The target is a bacterial transcriptional regulator of the GntR family. Its site combines a helix rich in charged residues, a hydrophobic patch and several surrounding loops, and the binder is a helical minibinder of 92 residues. All structures here are modelled, so every effect on binding is a prediction rather than a measurement.

Target sequence: MDRRGTSVARTKAADAGAARPEGASPARARGRALPSSAAPEAHGLASKPLYRQVREALIRRMVDGVWAPGAPLPSEMQLAAELRVSQGTVRKALDEMAAENLVVRRQGRGTFVARHDEDRILFQFFKLVSDDGVRRFPESRVLSIAKGKASEDEAQALALVRGARVIRIRRMRALDGVPILVEDLALPETLFPGLVEAGVPNNVYGVYAARYGVTVARAREKLKAVAAPAEDAAVLGVPAGTPALLIDRLAFSLEEQPVEWRVSLCLTGTMHYLSDLT

Starting binder: MSIYTEQEKKYYFYLMVSGAAVKYLRNGEKGKFVKSMLKIFKLMIEEYGKGKNLPSEDEMMEEIMDIADEADDAEELKEDLIELVEELFELL

This is the structural model for those sequences.
């Protein structure tokens, strides 16, 4: 709550940025993406370059899910026409985004939305990595989805009142077709109306934010070494009792509300949990 | 060594501000929206801050309020908030 930041550097940008059109946001400058008469008054004060405005618009579309992770973007020519900018401006924006791993250029095939594993992006806490150090993004397959009255354990974990309802999701995650974990998610139904009917996407935290306004900001994890239960082992294609890592995560919103209880059973034969402590 | 790149961490902050915007657009609760945005920026500063001269909470609040008051639609609101995240990252 009480942030002791000084005011100097952002004030410089904000005060010069007080030359924003109409005192308006840069996104009002969609008319600025139409670089016509509505030129910002701060043109002589290092106004944001047009390719940066294009970059922001493309990031918004990606966050909104207009293009799925791994999906192709429209061509540079199509984007230039749509955004009313030059093709060179679009190319510069995409080049910068590719350098930041937001998109991937594939020679002769176009530009694609980078795949992001939201669990790894939550810099707090999901740190399961391959032993060889190569970063890979797992695929997910929903095994079941249902809704119903919260169990006693779900109500306690999610701080729900008596009679509250939850959405239950069981999914398996794999790297290159090889199962690495199976997990059970419980979500308060009231926070995610219609999720069951809309379907569970691979990028659940992204969809929580973009579709439901639920932003996961913190999580608490309990880790235990366990013998894989028979049901989980069967899903993972391993013998019952195989040593595994149990990750019991409770995720919290910006408002500190519990929003997801996730229990993952993870194979560690070629994977480990990596935590850099400071 | 961190297992996350700086760009991957930035992407989640774009998601956070987009989520706050979606919630605000749905319920109209500007006060809660401002509080959520300030928490997001606190998290950014805690993760990346290195004792630099950063905007005060009051300055951030004023900027967030200006964006909320002046955005014409959902796309503009989200794009303005993404820009604000990028501007703060440039200071960090």
């Amino acid at each position: 709550m009480d942030r002791r930041g000084t005011s100097v550097a952002r004030t410089k940008a904000a005060d010069a940025g007080a030359a924003r059109p109409e005192g308006a946001s840069p996104a009002r400058a969609r008319g600025r993406a139409l670089p016509s008469s509505a030129a910002p008054e701060a043109h002589g004060l290092a106004s944001k370059p047009l390719y940066r405005q294009v970059r922001e618009a493309l990031i918004r579309r990606m966050v909104d899910g207009v293009w799925a992770p791994g999906a192709p973007l429209p061509s540079e020519m199509q984007l230039a026409a749509e955004l009313r900018v030059s093709q060179g401006t679009v190319r510069k924006a995409l080049d910068e985004m590719a350098a930041e791993n937001l998109v991937v250029r594939r020679q002769g095939r176009g530009t694609f939305v980078a795949r992001h594993d939201e669990d790894r992006i939550l810099f707090q806490f999901f740190k399961l990595v391959s032993d060889d150090g190569v970063r890979r993004f797992p695929e997910s397959r929903v095994l079941s989805i249902a809704k119903g009255k919260a169990s006693e354990d779900e109500a306690q974990a999610l701080a729900l009142v008596r009679g509250a309802r939850v959405i239950r999701i069981r999914r398996m995650r794999a790297l290159d077709g090889v199962p690495i974990l199976v997990e059970d998610l419980a979500l308060p139904e009231t926070l995610f109306p219609g999720l069951v009917e809309a379907g569970v996407p691979n990028n659940v935290y992204g969809v929580y934010a973009a579709r439901y306004g639920v932003t996961v900001a913190r999580a608490r994890e309990k880790l235990k070494a366990v013998a894989a239960p028979a049901e989980d082992a069967a899903v993972l294609g391993v013998p019952a009792g195989t040593p595994a890592l149990l990750i019991d995560r409770l995720a919290f919103s910006l408002e500190e509300q519990p929003v997801e209880w996730r229990v993952s059973l993870c194979l560690t034969g070629t994977m480990h949990y990596l935590s850099d402590l400071t | 060594m961190s297992i996350y790149t700086e760009q991957e961490k930035k992407y989640y902050f774009y998601l956070m501000v987009s989520g706050a915007a979606v919630k605000y657009l749905r319920n109209g609760e500007k006060g809660k929206f401002v509080k959520s945005m300030l928490k997001i920026f606190k998290l950014m500063i805690e993760e990346y801050g290195k004792g630099k001269n950063l905007p005060s909470e009051d300055e951030m609040m004023e900027e967030i309020m200006d964006i909320a008051d002046e955005a014409d639609d959902a796309e503009e609101l989200k794009e303005d908030l993404i820009e604000l995240v990028e501007e703060l990252f440039e200071l960090l």

Each candidate is made from the reference, the best design so far, and compared with it.

## Candidate 1: Y12R/E47L

Y12, in the binder's first helix, rests against target I121 and L122, while E47 in helix 2 has no lasting contact. Could Y12R/E47L boost affinity for the target? No, it is predicted to reduce binding, and the starting design remains the reference.

The complex cannot be modelled with confidence. Placing a charge against two hydrophobic side chains is a plausible cost, though E47L may contribute.

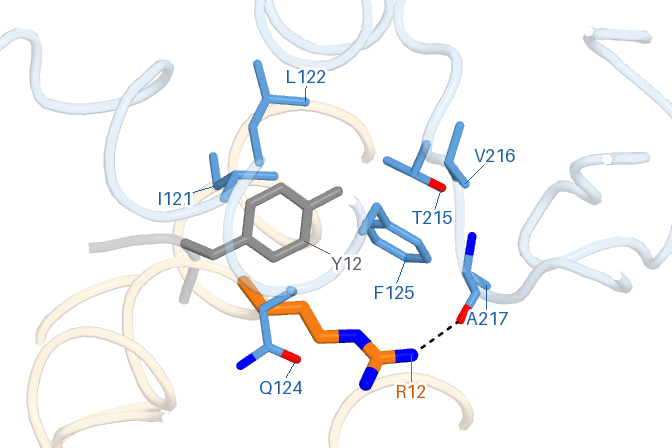
Y12R is shown with the old side chain in gray, the new one in orange, and target residues, including I121 and L122, in blue. Here and below, any dashes link polar atoms that lie close in one sampled model; only those that persist from model to model count as bonds in the text.

## Candidate 2: M16H/E59Q

M16 in helix 1 lies against target T215 and A217, and E59 in helix 3 has no steady partner. If M16H/E59Q were built, would it beat the reference? Probably not; they are predicted to be about even, so the reference stays.

In a different pose, H16 keeps both neighbours and hydrogen bonds to target T215 and the backbone of V216. These bonds may only repay the cost of taking a polar ring out of water.

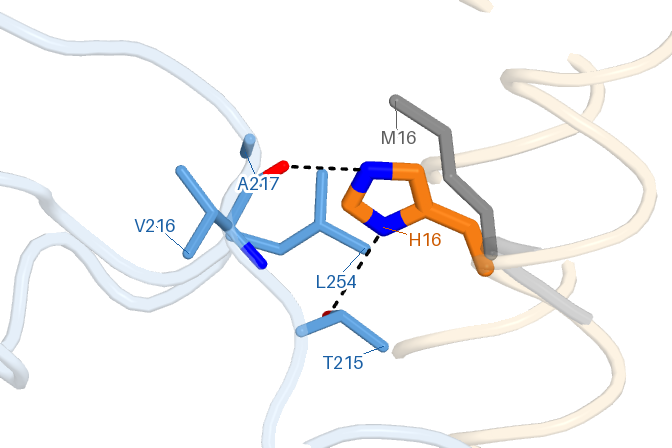
M16H appears beside target T215, V216 and A217, with the old binder laid onto the new pose.

## Candidate 3: L15E/E59P/E76G

L15 in helix 1 touches target G206, binder E59 has no stable contact, and E76 in helix 4 grazes target R28. Tighter or looser binding after L15E/E59P/E76G? Looser, by prediction, and the changes are dropped.

The binder sits differently, with E15 pairing with target R120 and touching L122, while P59 and G76 hold nothing. Losing a hydrophobic side chain may hurt, but proline and glycine also tend to destabilize helices.

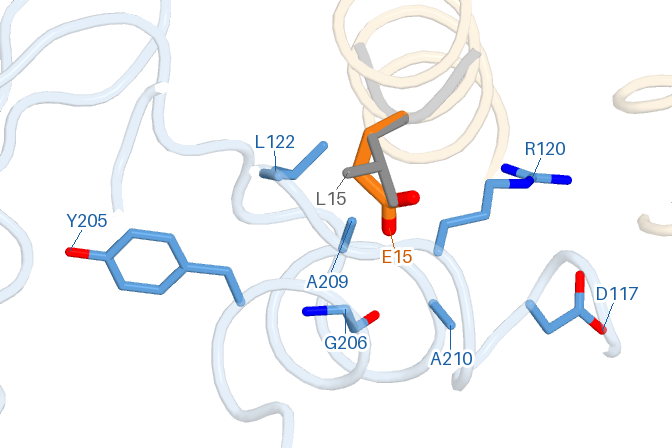
L15E appears with target R120, L122 and G206, with the old binder overlaid on the new pose.

## Candidate 4: Y12D/K42E/I82K

Binder Y12 covers target I121 and L122, K42 in helix 2 has no regular partner, and I82 in helix 4 nestles among target E56, I59 and R60. Does Y12D/K42E/I82K weaken the interaction? Yes, the modelled interaction weakens, and the reference stands.

In a different pose, D12 touches target L122, K82 forms a salt bridge with target D117, and E42 stays unengaged. Charging two packing positions probably costs more than the bridge returns.

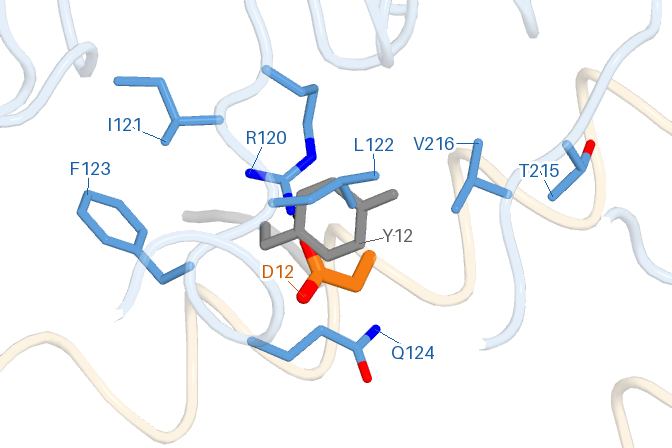
Y12D is shown near target I121, L122 and F123.

## Candidate 5: E8N/E90D

E8, in the loop before helix 1, touches target I121 and pairs with R135. E90 in helix 4 pairs with target R52. Could E8N/E90D boost binding? Yes, it is predicted to, and this candidate becomes the reference.

D90 keeps its salt bridge, while N8 has no steady contact. As the pose shifts, binder Y12 reaches target R120, but binder Y4 loses its hydrogen bond to R120 and its contact with I121, and binder M16 leaves target A217. These contacts do not explain the gain.

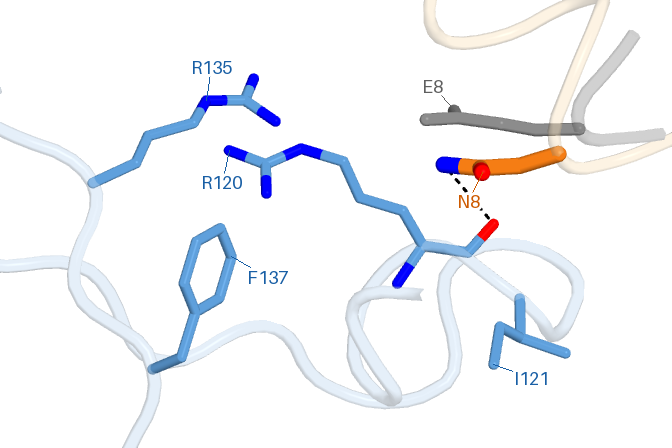
E8N is shown with target I121 and R135.

## Candidate 6: Y14F/G19R

In helix 1, Y14 hydrogen bonds to target R55 and leans on I59 and L102, while G19 skims target A209, A210 and G213. Would Y14F/G19R, once built, outdo the reference? Probably not; it is predicted to fall far short and is set aside.

No reliable pose emerges. Phenylalanine lacks the hydrogen-bonding hydroxyl, and arginine may not fit where glycine lets the helix approach closely. Either could be responsible.

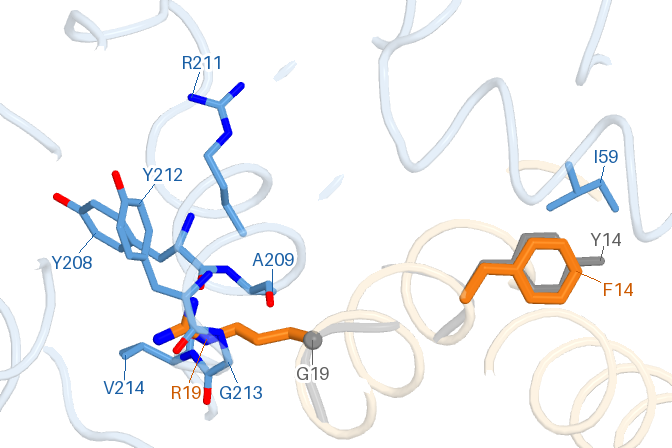
Y14F/G19R is laid onto the earlier pose, near target I59, A209 and G213.

## Candidate 7: L15M/I67E

Binder L15 now rests on target V63, and I67 in helix 3 has no lasting contact. Is binding tighter or looser after L15M/I67E? Far looser, as computed, so neither change is kept.

The binder's placement is uncertain. Flexible methionine may fit less well than leucine, or the new glutamate may disturb the binder's own fold.

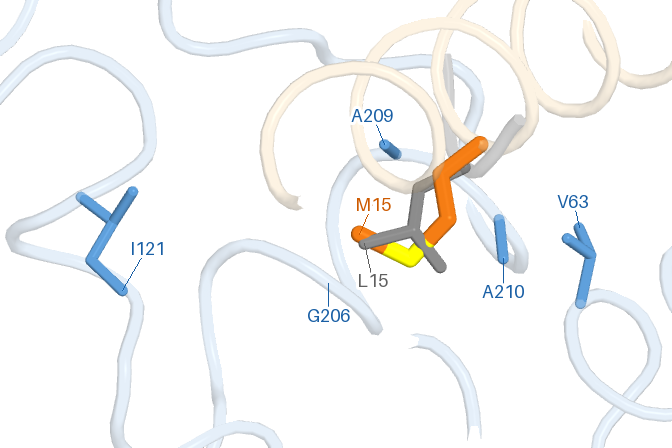
L15M is shown among target V63, I121 and G206.

## Candidate 8: K10I/S36K

K10 in helix 1 pairs with target E100 while lying near the similarly charged R55. S36 in helix 2 hydrogen bonds to target E255. Does K10I/S36K weaken the interaction? Yes, the predicted weakening is large, and the reference holds.

There is no trustworthy pose to inspect. Isoleucine cannot keep the salt bridge, and lysine, despite its complementary charge, may be too long for the serine's place.

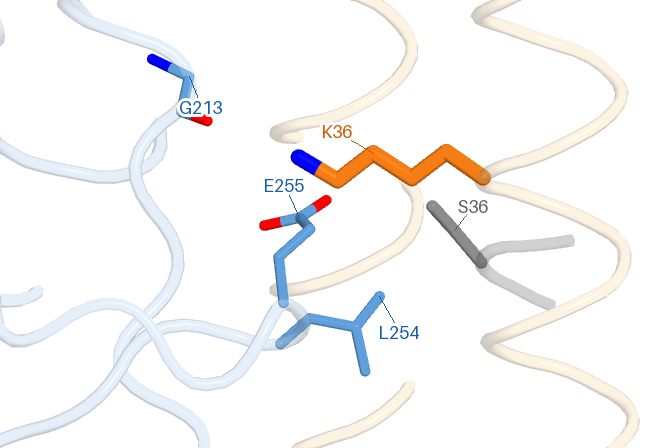
S36K is shown beside target L254 and E255.

## Candidate 9: K10R/Y11V

Binder K10 pairs with target E100, and its neighbour Y11 lies against target L102 and H116. Could K10R/Y11V raise affinity? No, it is expected to lower it sharply, and the pair is discarded.

The modelled complex is again uncertain. Arginine preserves the charge, which points suspicion at the loss of tyrosine's broad ring, although position 10 may also need lysine's shape.

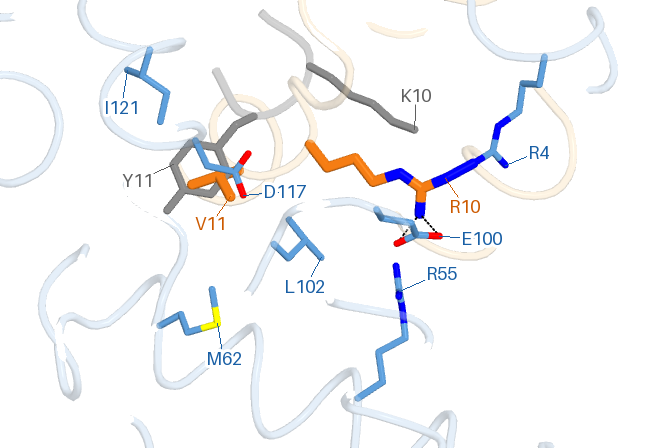
K10R/Y11V is shown with target R55, E100 and L102.

## Candidate 10: E79D/E87V

In helix 4, E79 touches target A57 and forms a salt bridge with R60, while E87 lies on target L34. Would a binder built with E79D/E87V beat the reference? Most likely, yes; predicted binding improves, and both changes join the reference.

D79 keeps the bridge, touches target E56 and hydrogen bonds to S25. V87 contacts target R32 and L34. The pose shifts, bringing binder E63 onto target L34 and binder E83 onto target G31 and R32, while binder D90 loses target R52. Fuller engagement of this target loop plausibly accounts for the gain.

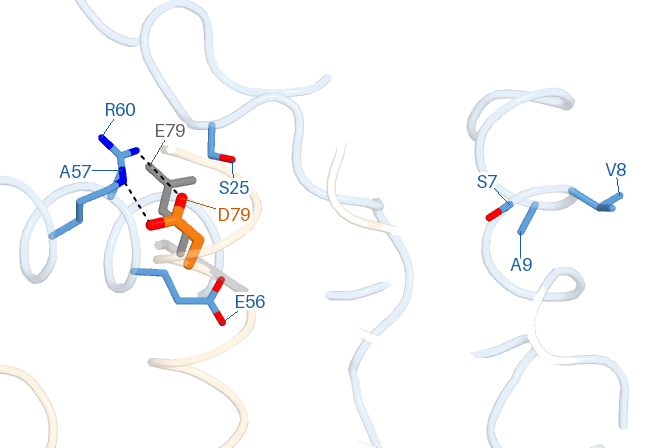
E79D is shown with target S25, E56, A57 and R60.

## Candidate 11: L43A/D72S/E83H

L43 in helix 2 touches target L122, and D72, in a binder loop, currently has no partner. E83 in helix 4 holds target G31 and R32 and pairs with K48, but sits near the negative E56. Tighter or looser after L43A/D72S/E83H? Neither, really, in the prediction, so the reference is unchanged.

H83 touches target K48 and hydrogen bonds to E56, A43 only brushes target L122, and S72 stays free. With a shift in pose, binder L15 gains target I121, while binder E63 and D80 lose their salt bridges to target R32. Relieved repulsion may offset the losses.

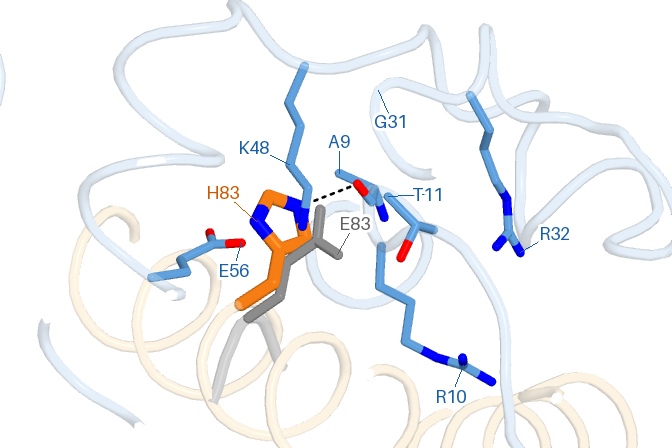
E83H is shown among target R32, K48 and E56.

## Candidate 12: L15I/R26D/L88F

In helix 1, L15 contacts target V63 and R26 grazes target Y212. L88 in helix 4 meets target L34. Does L15I/R26D/L88F weaken the interaction? No, the modelled interaction tightens, and all three changes are carried forward.

I15 reaches both V63 and G206 on the target, F88 stays on L34, and D26 has no steady contact. The shifted pose adds packing of binder Y12 on target L122 and binder M16 on target A217, plus a salt bridge from binder K39 to target E256. Better hydrophobic fit is a reasonable inference, though no single change can be credited.

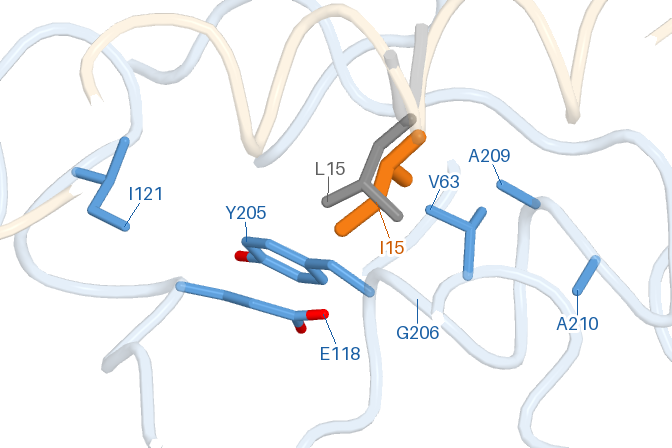
L15I is shown with target V63, Y205 and G206.

## Candidate 13: E47V/V87R

Binder E47 lightly touches target F123 and Q124, and binder V87 sits against target R32 and L34. Could E47V/V87R strengthen binding? No, predicted binding drops steeply, and the reference is retained.

No dependable pose is found. An arginine at 87 would probably repel target R32 and crowd L34, though E47V may share the blame.

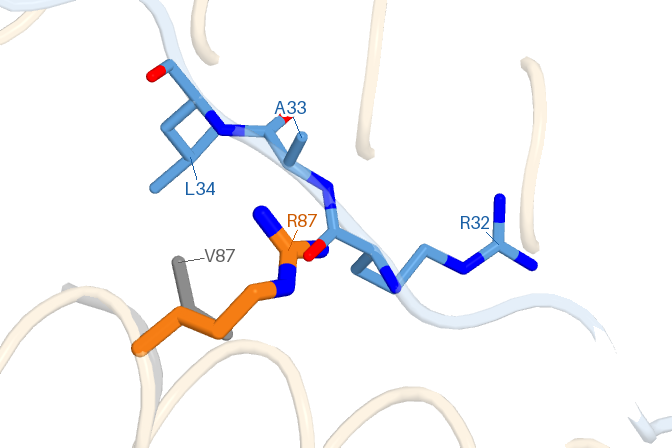
V87R is laid onto the earlier pose, beside target R32, A33 and L34.

## Candidate 14: K78H/E83Q

K78 in helix 4 lies along target R60 and pairs with D64. Binder E83 pairs with target K48, hydrogen bonds to the R32 backbone and touches G31 and E56. Assuming K78H/E83Q were built, would it surpass the reference? Probably not; it is predicted to fall far short and is not adopted.

H78 still touches target R60, and Q83 target K48 and E56, but both salt bridges vanish. The pose shifts, and although binder I3, Y4 and Y14 gain contacts, binder E63 loses target R32 and L34, and binder N8 loses its backbone hydrogen bond to target H116. Since the E83H candidate stayed level without that acid, K78 may be the costlier loss.

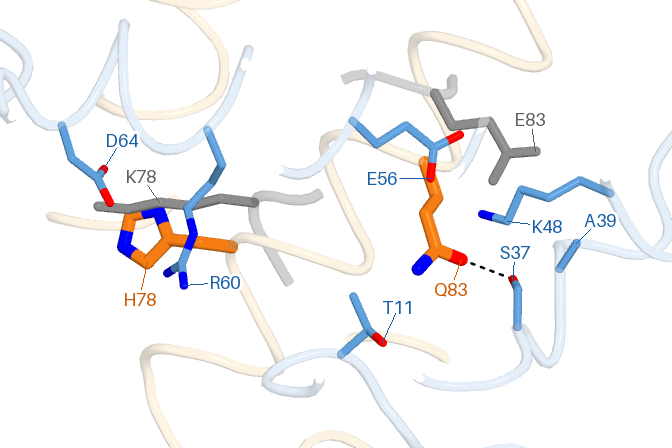
K78H/E83Q is shown with target K48, E56, R60 and D64.

## What the target favors

The best design is candidate 12, which carries E8N/L15I/R26D/E79D/E87V/L88F/E90D and is predicted, with a confidently modelled interface, to bind far better than the start.

Final binder: MSIYTEQNKKYYFYIMVSGAAVKYLDNGEKGKFVKSMLKIFKLMIEEYGKGKNLPSEDEMMEEIMDIADEADDAEELKDDLIELVEVFFDLL

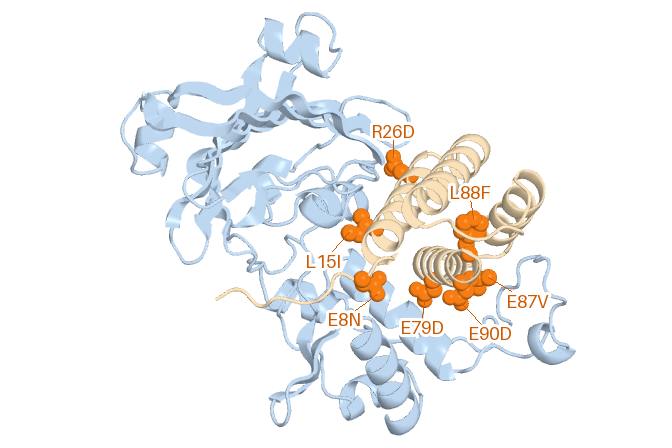
The whole final complex shows the target in pale blue, the binder in pale orange, and side chains that differ from the start as orange spheres.

The predictions favor an aromatic and hydrophobic face on binder helix 1, where Y11, Y12, Y14, I15 and M16 cover target I59, V63, L102, I121, L122 and A217. On helix 4, they favor hydrophobic I82 against target I59, and V87 and F88 around target L34.

Around this packing, they favor complementary polar side chains: binder K10 and K78 facing target E100 and D64, binder D79 facing target R60, binder E63 and D80 facing target R32, and a small hydrogen bond donor at binder position 36 facing target E255.

Because the changes came in groups, the warnings are inferences. The predictions argue against charges at binder positions 12, 15 and 82, long positive side chains at 19, 36 and 87, removing the ring at 11, and giving up the lysines at 10 and 78.